# Fitting a nanobody to a Tsi6 domain

The surface our nanobody covers is a patch of helices flanked by both ends of the target chain, mixing aromatic rings with charged side chains. It belongs to a Tsi6 domain-containing protein from Pseudomonas.

The target: MSLLEPLDHALALVRERRQRLPGFAPYGQAEAELVYLRRAVQDPALDRTPLHQGSLGALAVKEFEETDPELARALKDAHWIAAQLARGVKVQWP

The starting nanobody: EVQLVESGGGLVQPGGSLRLSCAASGFTISDYFMSWVRQAPGKGLEWIGRILIAGYTYYNPSLKSLVTISRDNSKNTLYLQMNSLRAEDTATYYCARESYWDPEDLYWGQGTTVTVSS

Predicted structure:
Amino acid sequence: MSLLEPLDHALALVRERRQRLPGFAPYGQAEAELVYLRRAVQDPALDRTPLHQGSLGALAVKEFEETDPELARALKDAHWIAAQLARGVKVQWP
Amino acid sequence: EVQLVESGGGLVQPGGSLRLSCAASGFTISDYFMSWVRQAPGKGLEWIGRILIAGYTYYNPSLKSLVTISRDNSKNTLYLQMNSLRAEDTATYYCARESYWDPEDLYWGQGTTVTVSS
């Protein structure tokens, strides 16, 4: 299973939600972070500083866990992928 | 109280198949990462695979063609399908609950033993 699949799932959800409520800043923030993360999965030479400043896990818990559980679940998966990359391990058993 | 109870182990002939179950209680399995791990006698732990919260699965590359992880959220149960079993697949098989944000927040079952032998 590709690491891109959970990220593209989260992106599809965020983009769909953003169409319905385009002015809600957390959707824009989540989309920007997911776009970066998608590039980082594919490019080992990409600057990884943003991985240590990411907020996808916080958005999942603070913004969406109660109001949009489907999006919250997708953002938790994306957060875990970011954490694995930030530590330099493969997305497998540590 | 969180519990993970593995079942379905036993004696199987080489080339055979088994499906292991992990019944979870005290939490909802779709809120966590769930993993299968095995330990052959006298060996270290070997990760088999993980199912993410949204349902995507990842496998140990050396086992990928032999195993399938699935879950039934209505039964709060995780499954491991194993095919084309060989003697080296003899092990105790464990399910584990993992946190998406804290890799040290692990909860383990007691295990179920699979013996592959003629």

Every structure and binding effect here is computed, and none is measured. Numbering runs sequentially along each chain, without an antibody scheme.

Initially, CDR2 spans from the target's N-terminus to its D77, CDR1 rests on target D77 and W80, CDR3 meets target K76 and H79, and the framework covers target W93. We compare each design with the best so far, the working design, and keep its substitutions only if it ranks better.

## CDR2 and its surroundings

We begin with Y56F and Y58F, and the design ranks better. Both rings stay on the target's N-terminal segment: the nanobody's F56 adds target M1 to E5, P6 and H9, while its F58 keeps its packing but gives up a hydrogen bond to the backbone of target S2. Ring packing may matter more here than hydroxyl groups. Both substitutions carry forward.

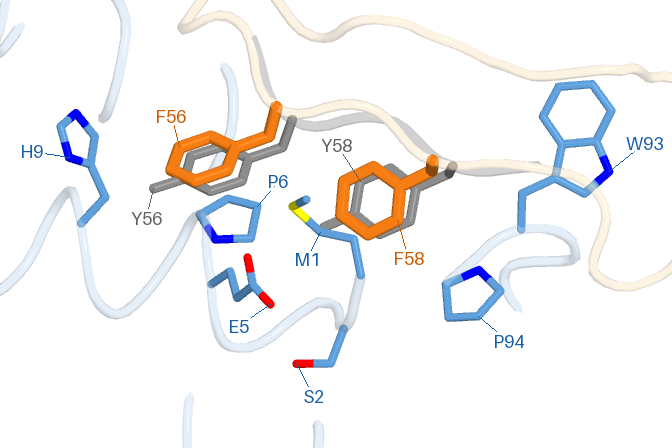
Y56F and Y58F beside target M1, S2, E5, P6 and H9, with old side chains gray, new ones orange and target residues blue. These views use one predicted model apiece and draw its polar contacts as dashes; the text follows the consensus of the predictions, so the two can differ.

Combining F33Y, A54Q and F58V ranks far worse. The original residues touch target D77, W80 and the N-terminus, but the variant cannot be placed reliably, so we cannot assign blame.

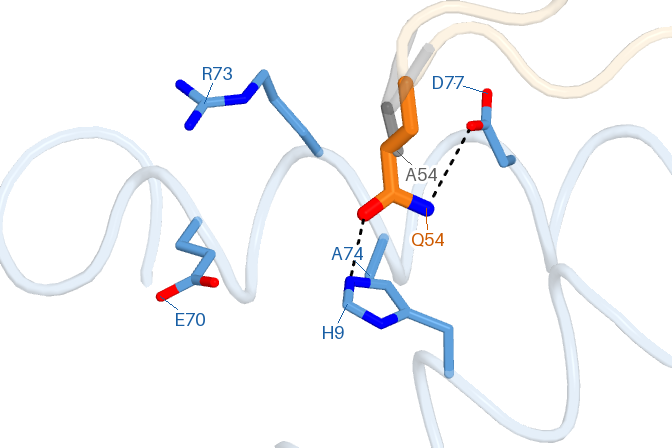
A54Q near target H9, R73, A74 and D77.

R50A with I53Y is expected to hurt greatly. Alanine loses the arginine's contact with target W80, while tyrosine keeps the isoleucine's partners and adds packing against target D77. The nanobody shifts, and its L52 leaves target P6. Either lost reach or added bulk could be responsible.

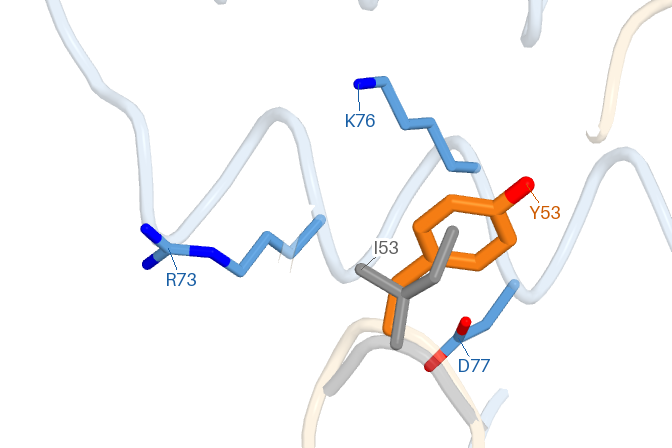
I53Y with target R73, K76 and D77.

Now take F56Y alone: it ranks worse. Both rings touch target M1, E5, P6 and H9, so the contacts don't explain the difference. Perhaps the hydroxyl sheds water without gaining a partner. Whatever the cause, this isolates a preference for phenylalanine over tyrosine here.

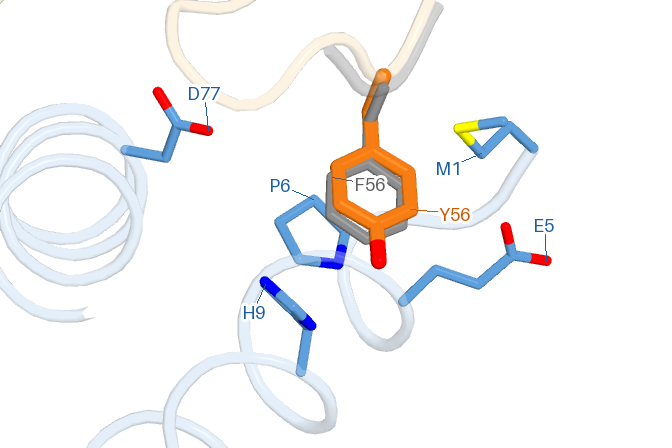
F56Y against target M1, E5, P6 and H9.

With R50Q and L52H, the design ranks far worse. Arginine had covered target W80, and leucine target P6 and D77. No dependable arrangement emerges for the variant, so disrupted central packing is only a guess.

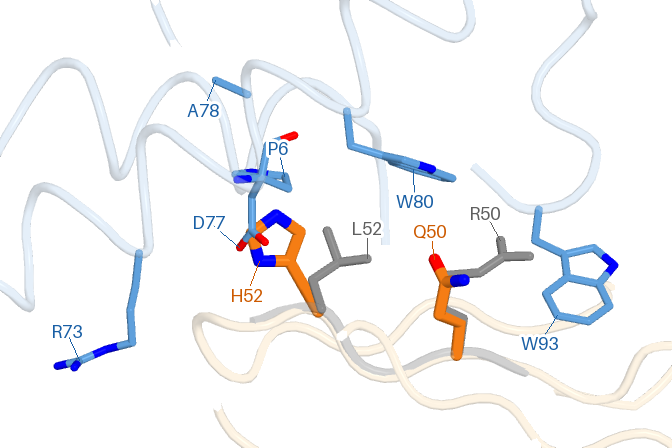
R50Q and L52H overlaid on the working design's pose, near target P6, D77 and W80.

## Along the target helix from R73 to W80

F33I, in CDR1, ranks far better. Phenylalanine touched target D77 and W80; isoleucine touches only W80, and the nanobody's W101 picks up target G57 and H79. The smaller side chain plausibly keeps useful hydrophobic contact while letting CDR3 settle. It joins the working design.

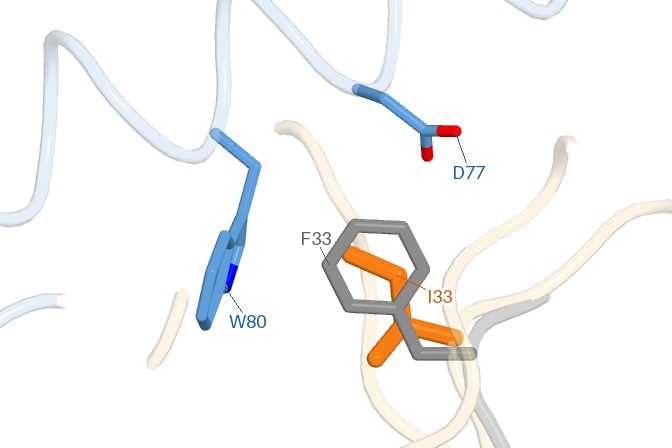
F33I beside target D77 and W80.

L52R is expected to hurt badly. Leucine sits among target P6, D77 and W80, whereas the arginine variant finds no convincing placement. Even with an aspartate nearby, this site may be too enclosed for a long, charged side chain.

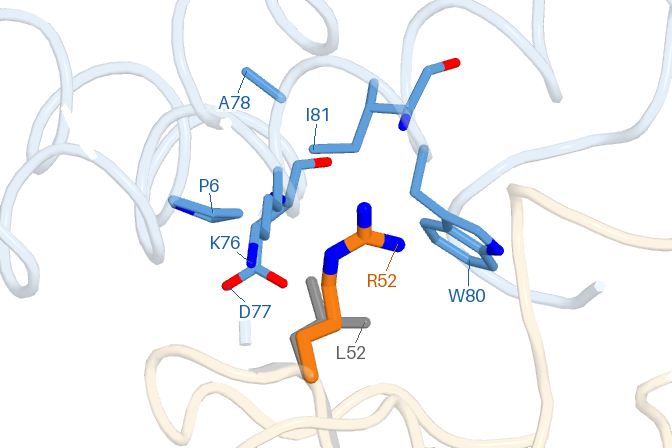
L52R overlaid on the working design's pose, among target P6, D77, W80 and I81.

Together, I53D, Y59E and Y100I rank far worse. The old residues respectively meet target R73 and K76, graze target W93, and lie against target K76 and H79. The new complex is too uncertain to read, leaving the three effects unresolved.

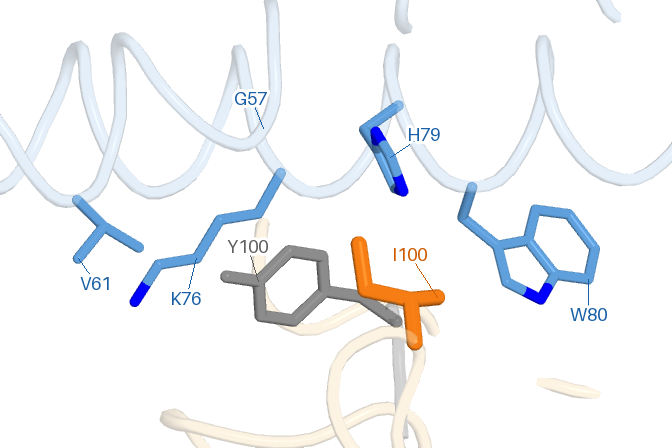
Y100I overlaid on the working design's pose, near target V61, K76 and H79.

Pair I53V with S99V, and the design ranks worse. The nanobody's V53 keeps its backbone hydrogen bond to target D77 but no longer reaches target K76. Its V99, like the serine, only brushes target W80. In CDR3, P103 gains target A83 and W101 loses target G57. Shortening position 53 may be the cost, though it isn't tested alone.

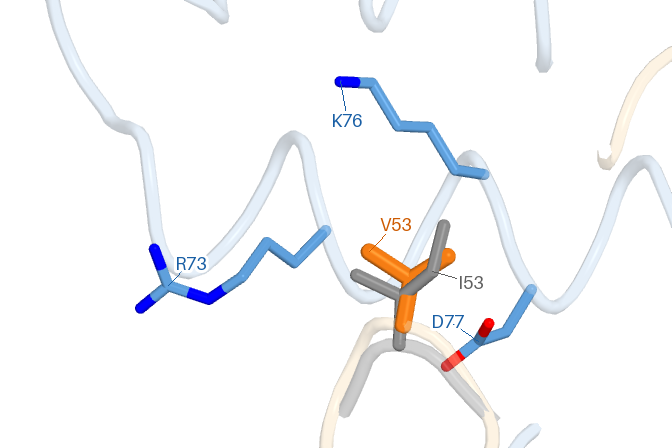
I53V beside target R73, K76 and D77.

## The target's N-terminus and the CDR3 flank

F56K plus Y100M ranks far worse. Lysine forms a salt bridge with target E5 but loses the ring's contact with target H9. Methionine still meets target K76 and H79. An ion pair apparently cannot repay the loss of two aromatic faces, though we can't divide the cost between them.

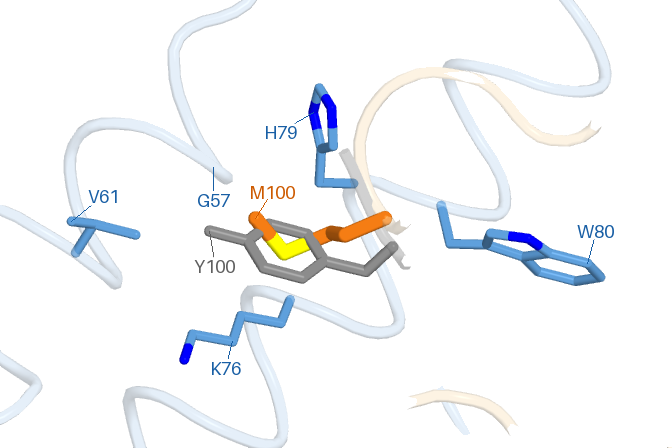
Y100M with target V61, K76 and H79.

The combination of I33P, F58Y and P103R is expected to hurt. Proline retains target W80. Tyrosine recovers the hydrogen bond to target S2 and trades target L3 for Q92, while arginine finds no stable partner where proline skimmed target Q84 and R87. CDR3 also gains hydrogen bonds, so notice that adding them need not improve a design.

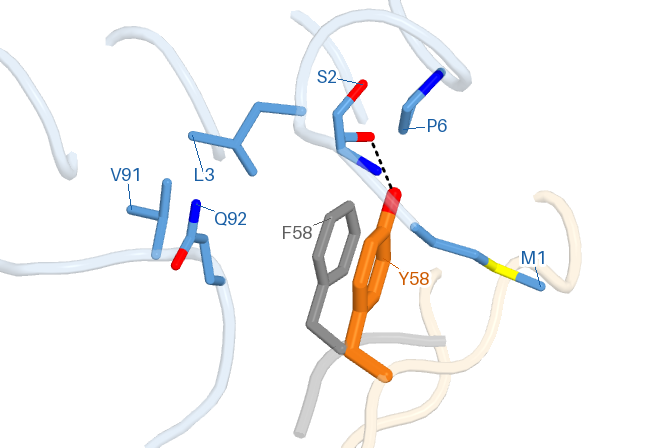
F58Y near target M1, S2, L3, P6 and Q92.

## Around target D77, H79 and W80

S30Q with R50Y leaves the ranking about the same. Glutamine reaches target R73, which serine only grazed. Tyrosine keeps the arginine's contact with target W80 and exchanges target P94 for W93. Continued cover of W80 may explain the tolerance. We keep neither substitution.

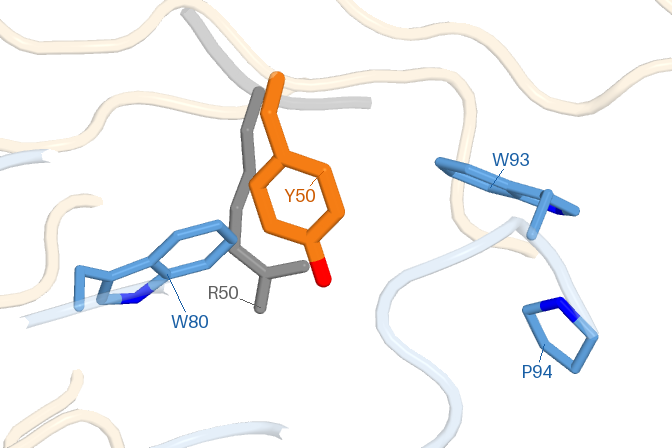
R50Y beside target W80, W93 and P94.

R50K makes little difference to the ranking. Lysine holds target W80 but lets go of P94. Meanwhile, the nanobody's E98 gains a hydrogen bond to target W80, and its W101 loses target G57 and H79. These changes may offset one another, and arginine stays.

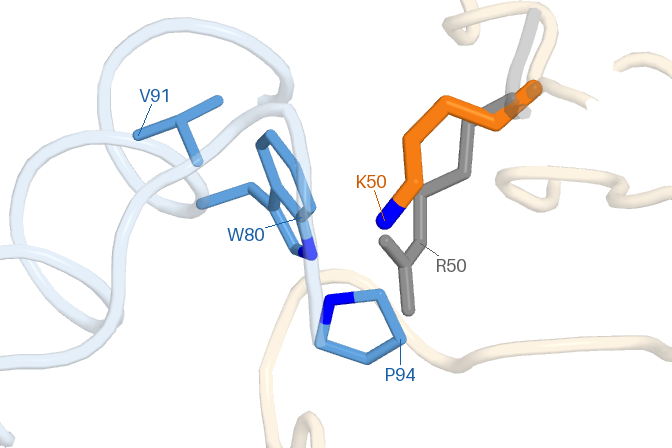
R50K with target W80, V91 and P94.

For L52F, the result is roughly a tie. The ring adds target L3 and I81 to leucine's partners, but the nanobody's F58 loses target P6. The site seems to accept a larger hydrophobic group without rewarding it, and we retain leucine.

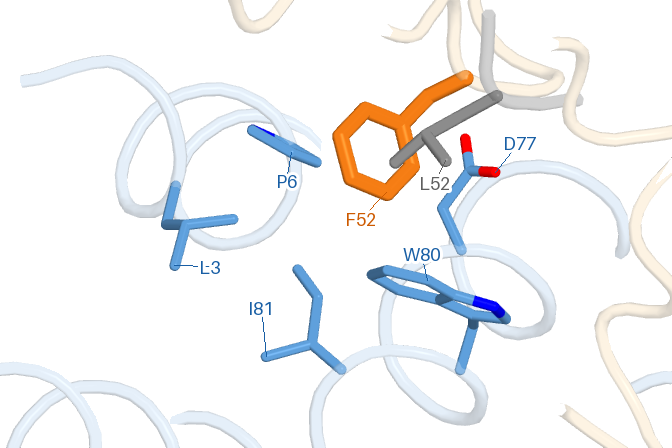
L52F among target L3, P6, D77, W80 and I81.

Y100R, in CDR3, is expected to hurt severely. Tyrosine lay against target K76 and H79; arginine instead brings a positive charge close to that lysine. Repulsion and lost ring packing are both likely contributors.

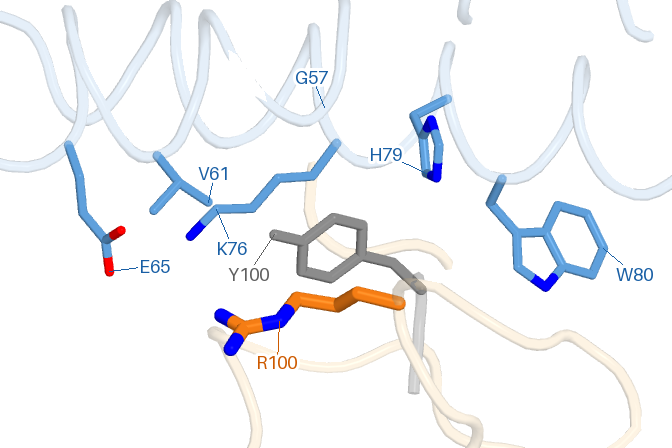
Y100R near target V61, E65, K76 and H79.

Y59E, E98L and Y100F together are expected to help. Leucine meets target W80 and P94, where the old glutamate had no lasting contact. Phenylalanine adds target V61 to K76 and H79, and the nanobody's E59 has no consistent partner. Its R50 also gains a hydrogen bond to the backbone of target V91. Broader hydrophobic packing is a reasonable explanation, but no substitution earns individual credit. All three carry forward.

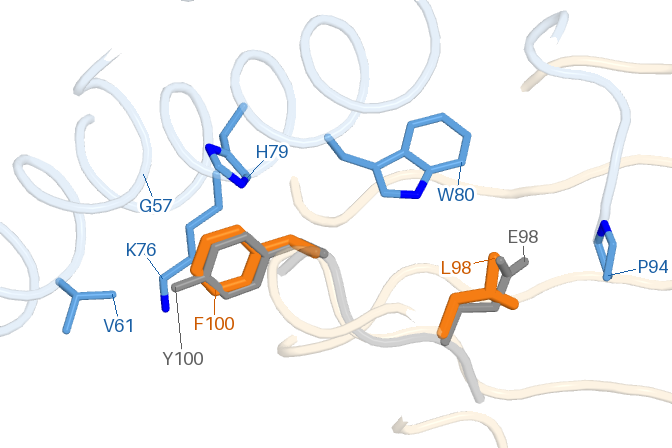
E98L and Y100F with target V61, K76, H79, W80 and P94.

A54N ranks far worse. Asparagine keeps alanine's backbone hydrogen bond to target D77 and adds one through its side chain. However, the nanobody moves: its R50 loses target Q92, and its L52 loses target W80. Making room for the larger residue seems to disturb the wider fit.

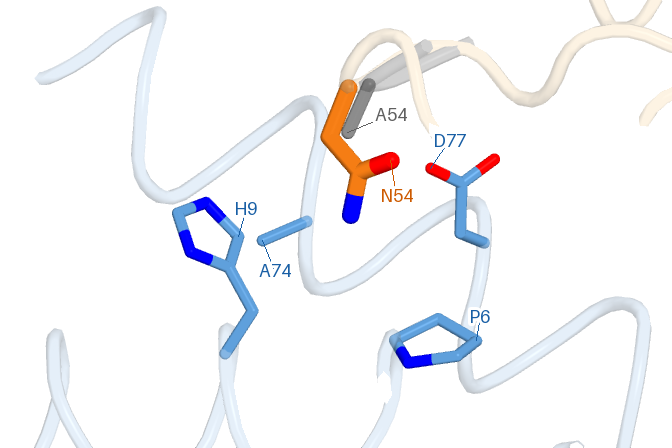
A54N beside target P6, H9, A74 and D77.

With L52K, F56Y and W101H, the design ranks far worse. The original residues cover the target's W80, N-terminal helix and H79, and the variant has no trustworthy placement. This echoes L52R and F56Y, but leaves the histidine's effect unknown.

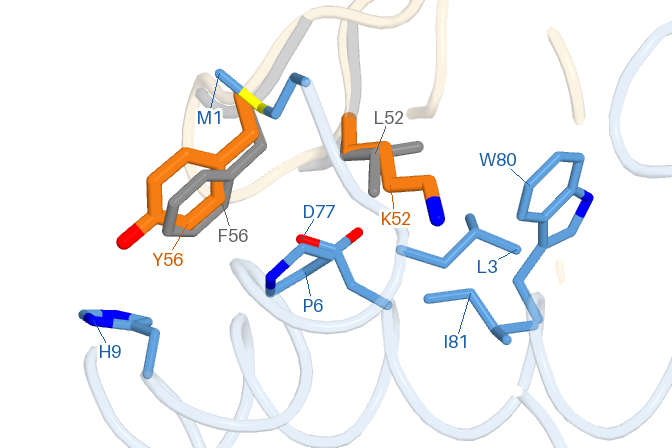
L52K and F56Y overlaid on the working design's pose, near target P6, H9, D77 and W80.

## The whole interface

The best design overall carries F33I, Y56F, Y58F, Y59E, E98L and Y100F. It ranks far better than the start, and its interface is confidently predicted.

Its sequence: EVQLVESGGGLVQPGGSLRLSCAASGFTISDYIMSWVRQAPGKGLEWIGRILIAGFTFENPSLKSLVTISRDNSKNTLYLQMNSLRAEDTATYYCARLSFWDPEDLYWGQGTTVTVSS

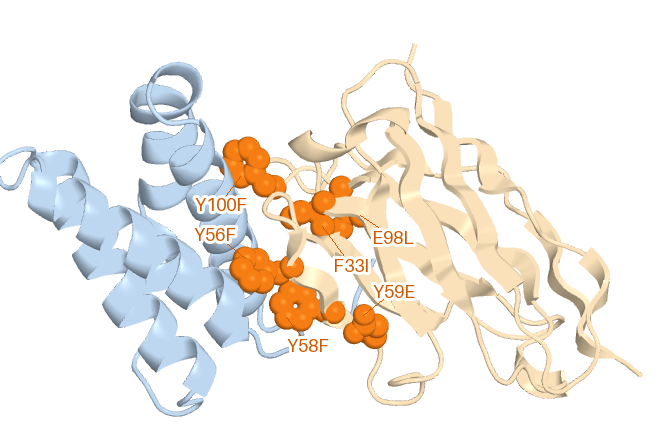
The final complex, with the target pale blue, the nanobody pale orange and side chains that differ from the start as orange spheres.

So what does this target want? The predictions favor well-fitted hydrophobic cover of its W80, supplied by the nanobody's I33, L52 and L98. Isoleucine over phenylalanine at 33 is the clearest gain, while the evidence for leucine at 98 comes only in combination. Nanobody position 50 seems to need enough reach to touch the same tryptophan, as arginine, lysine and tyrosine all do.

On the flanks, the predictions favor rings: the nanobody's F56 and F58 on the target's N-terminal segment, and its F100 and W101 around target H79. They also favor keeping its I53 and small A54, whose backbones hold target D77.

They argue against positive charge at nanobody positions 52 and 100, tyrosine at 56 and asparagine at 54. Above all, they suggest judging a new hydrogen bond or salt bridge by what happens to the packing around it.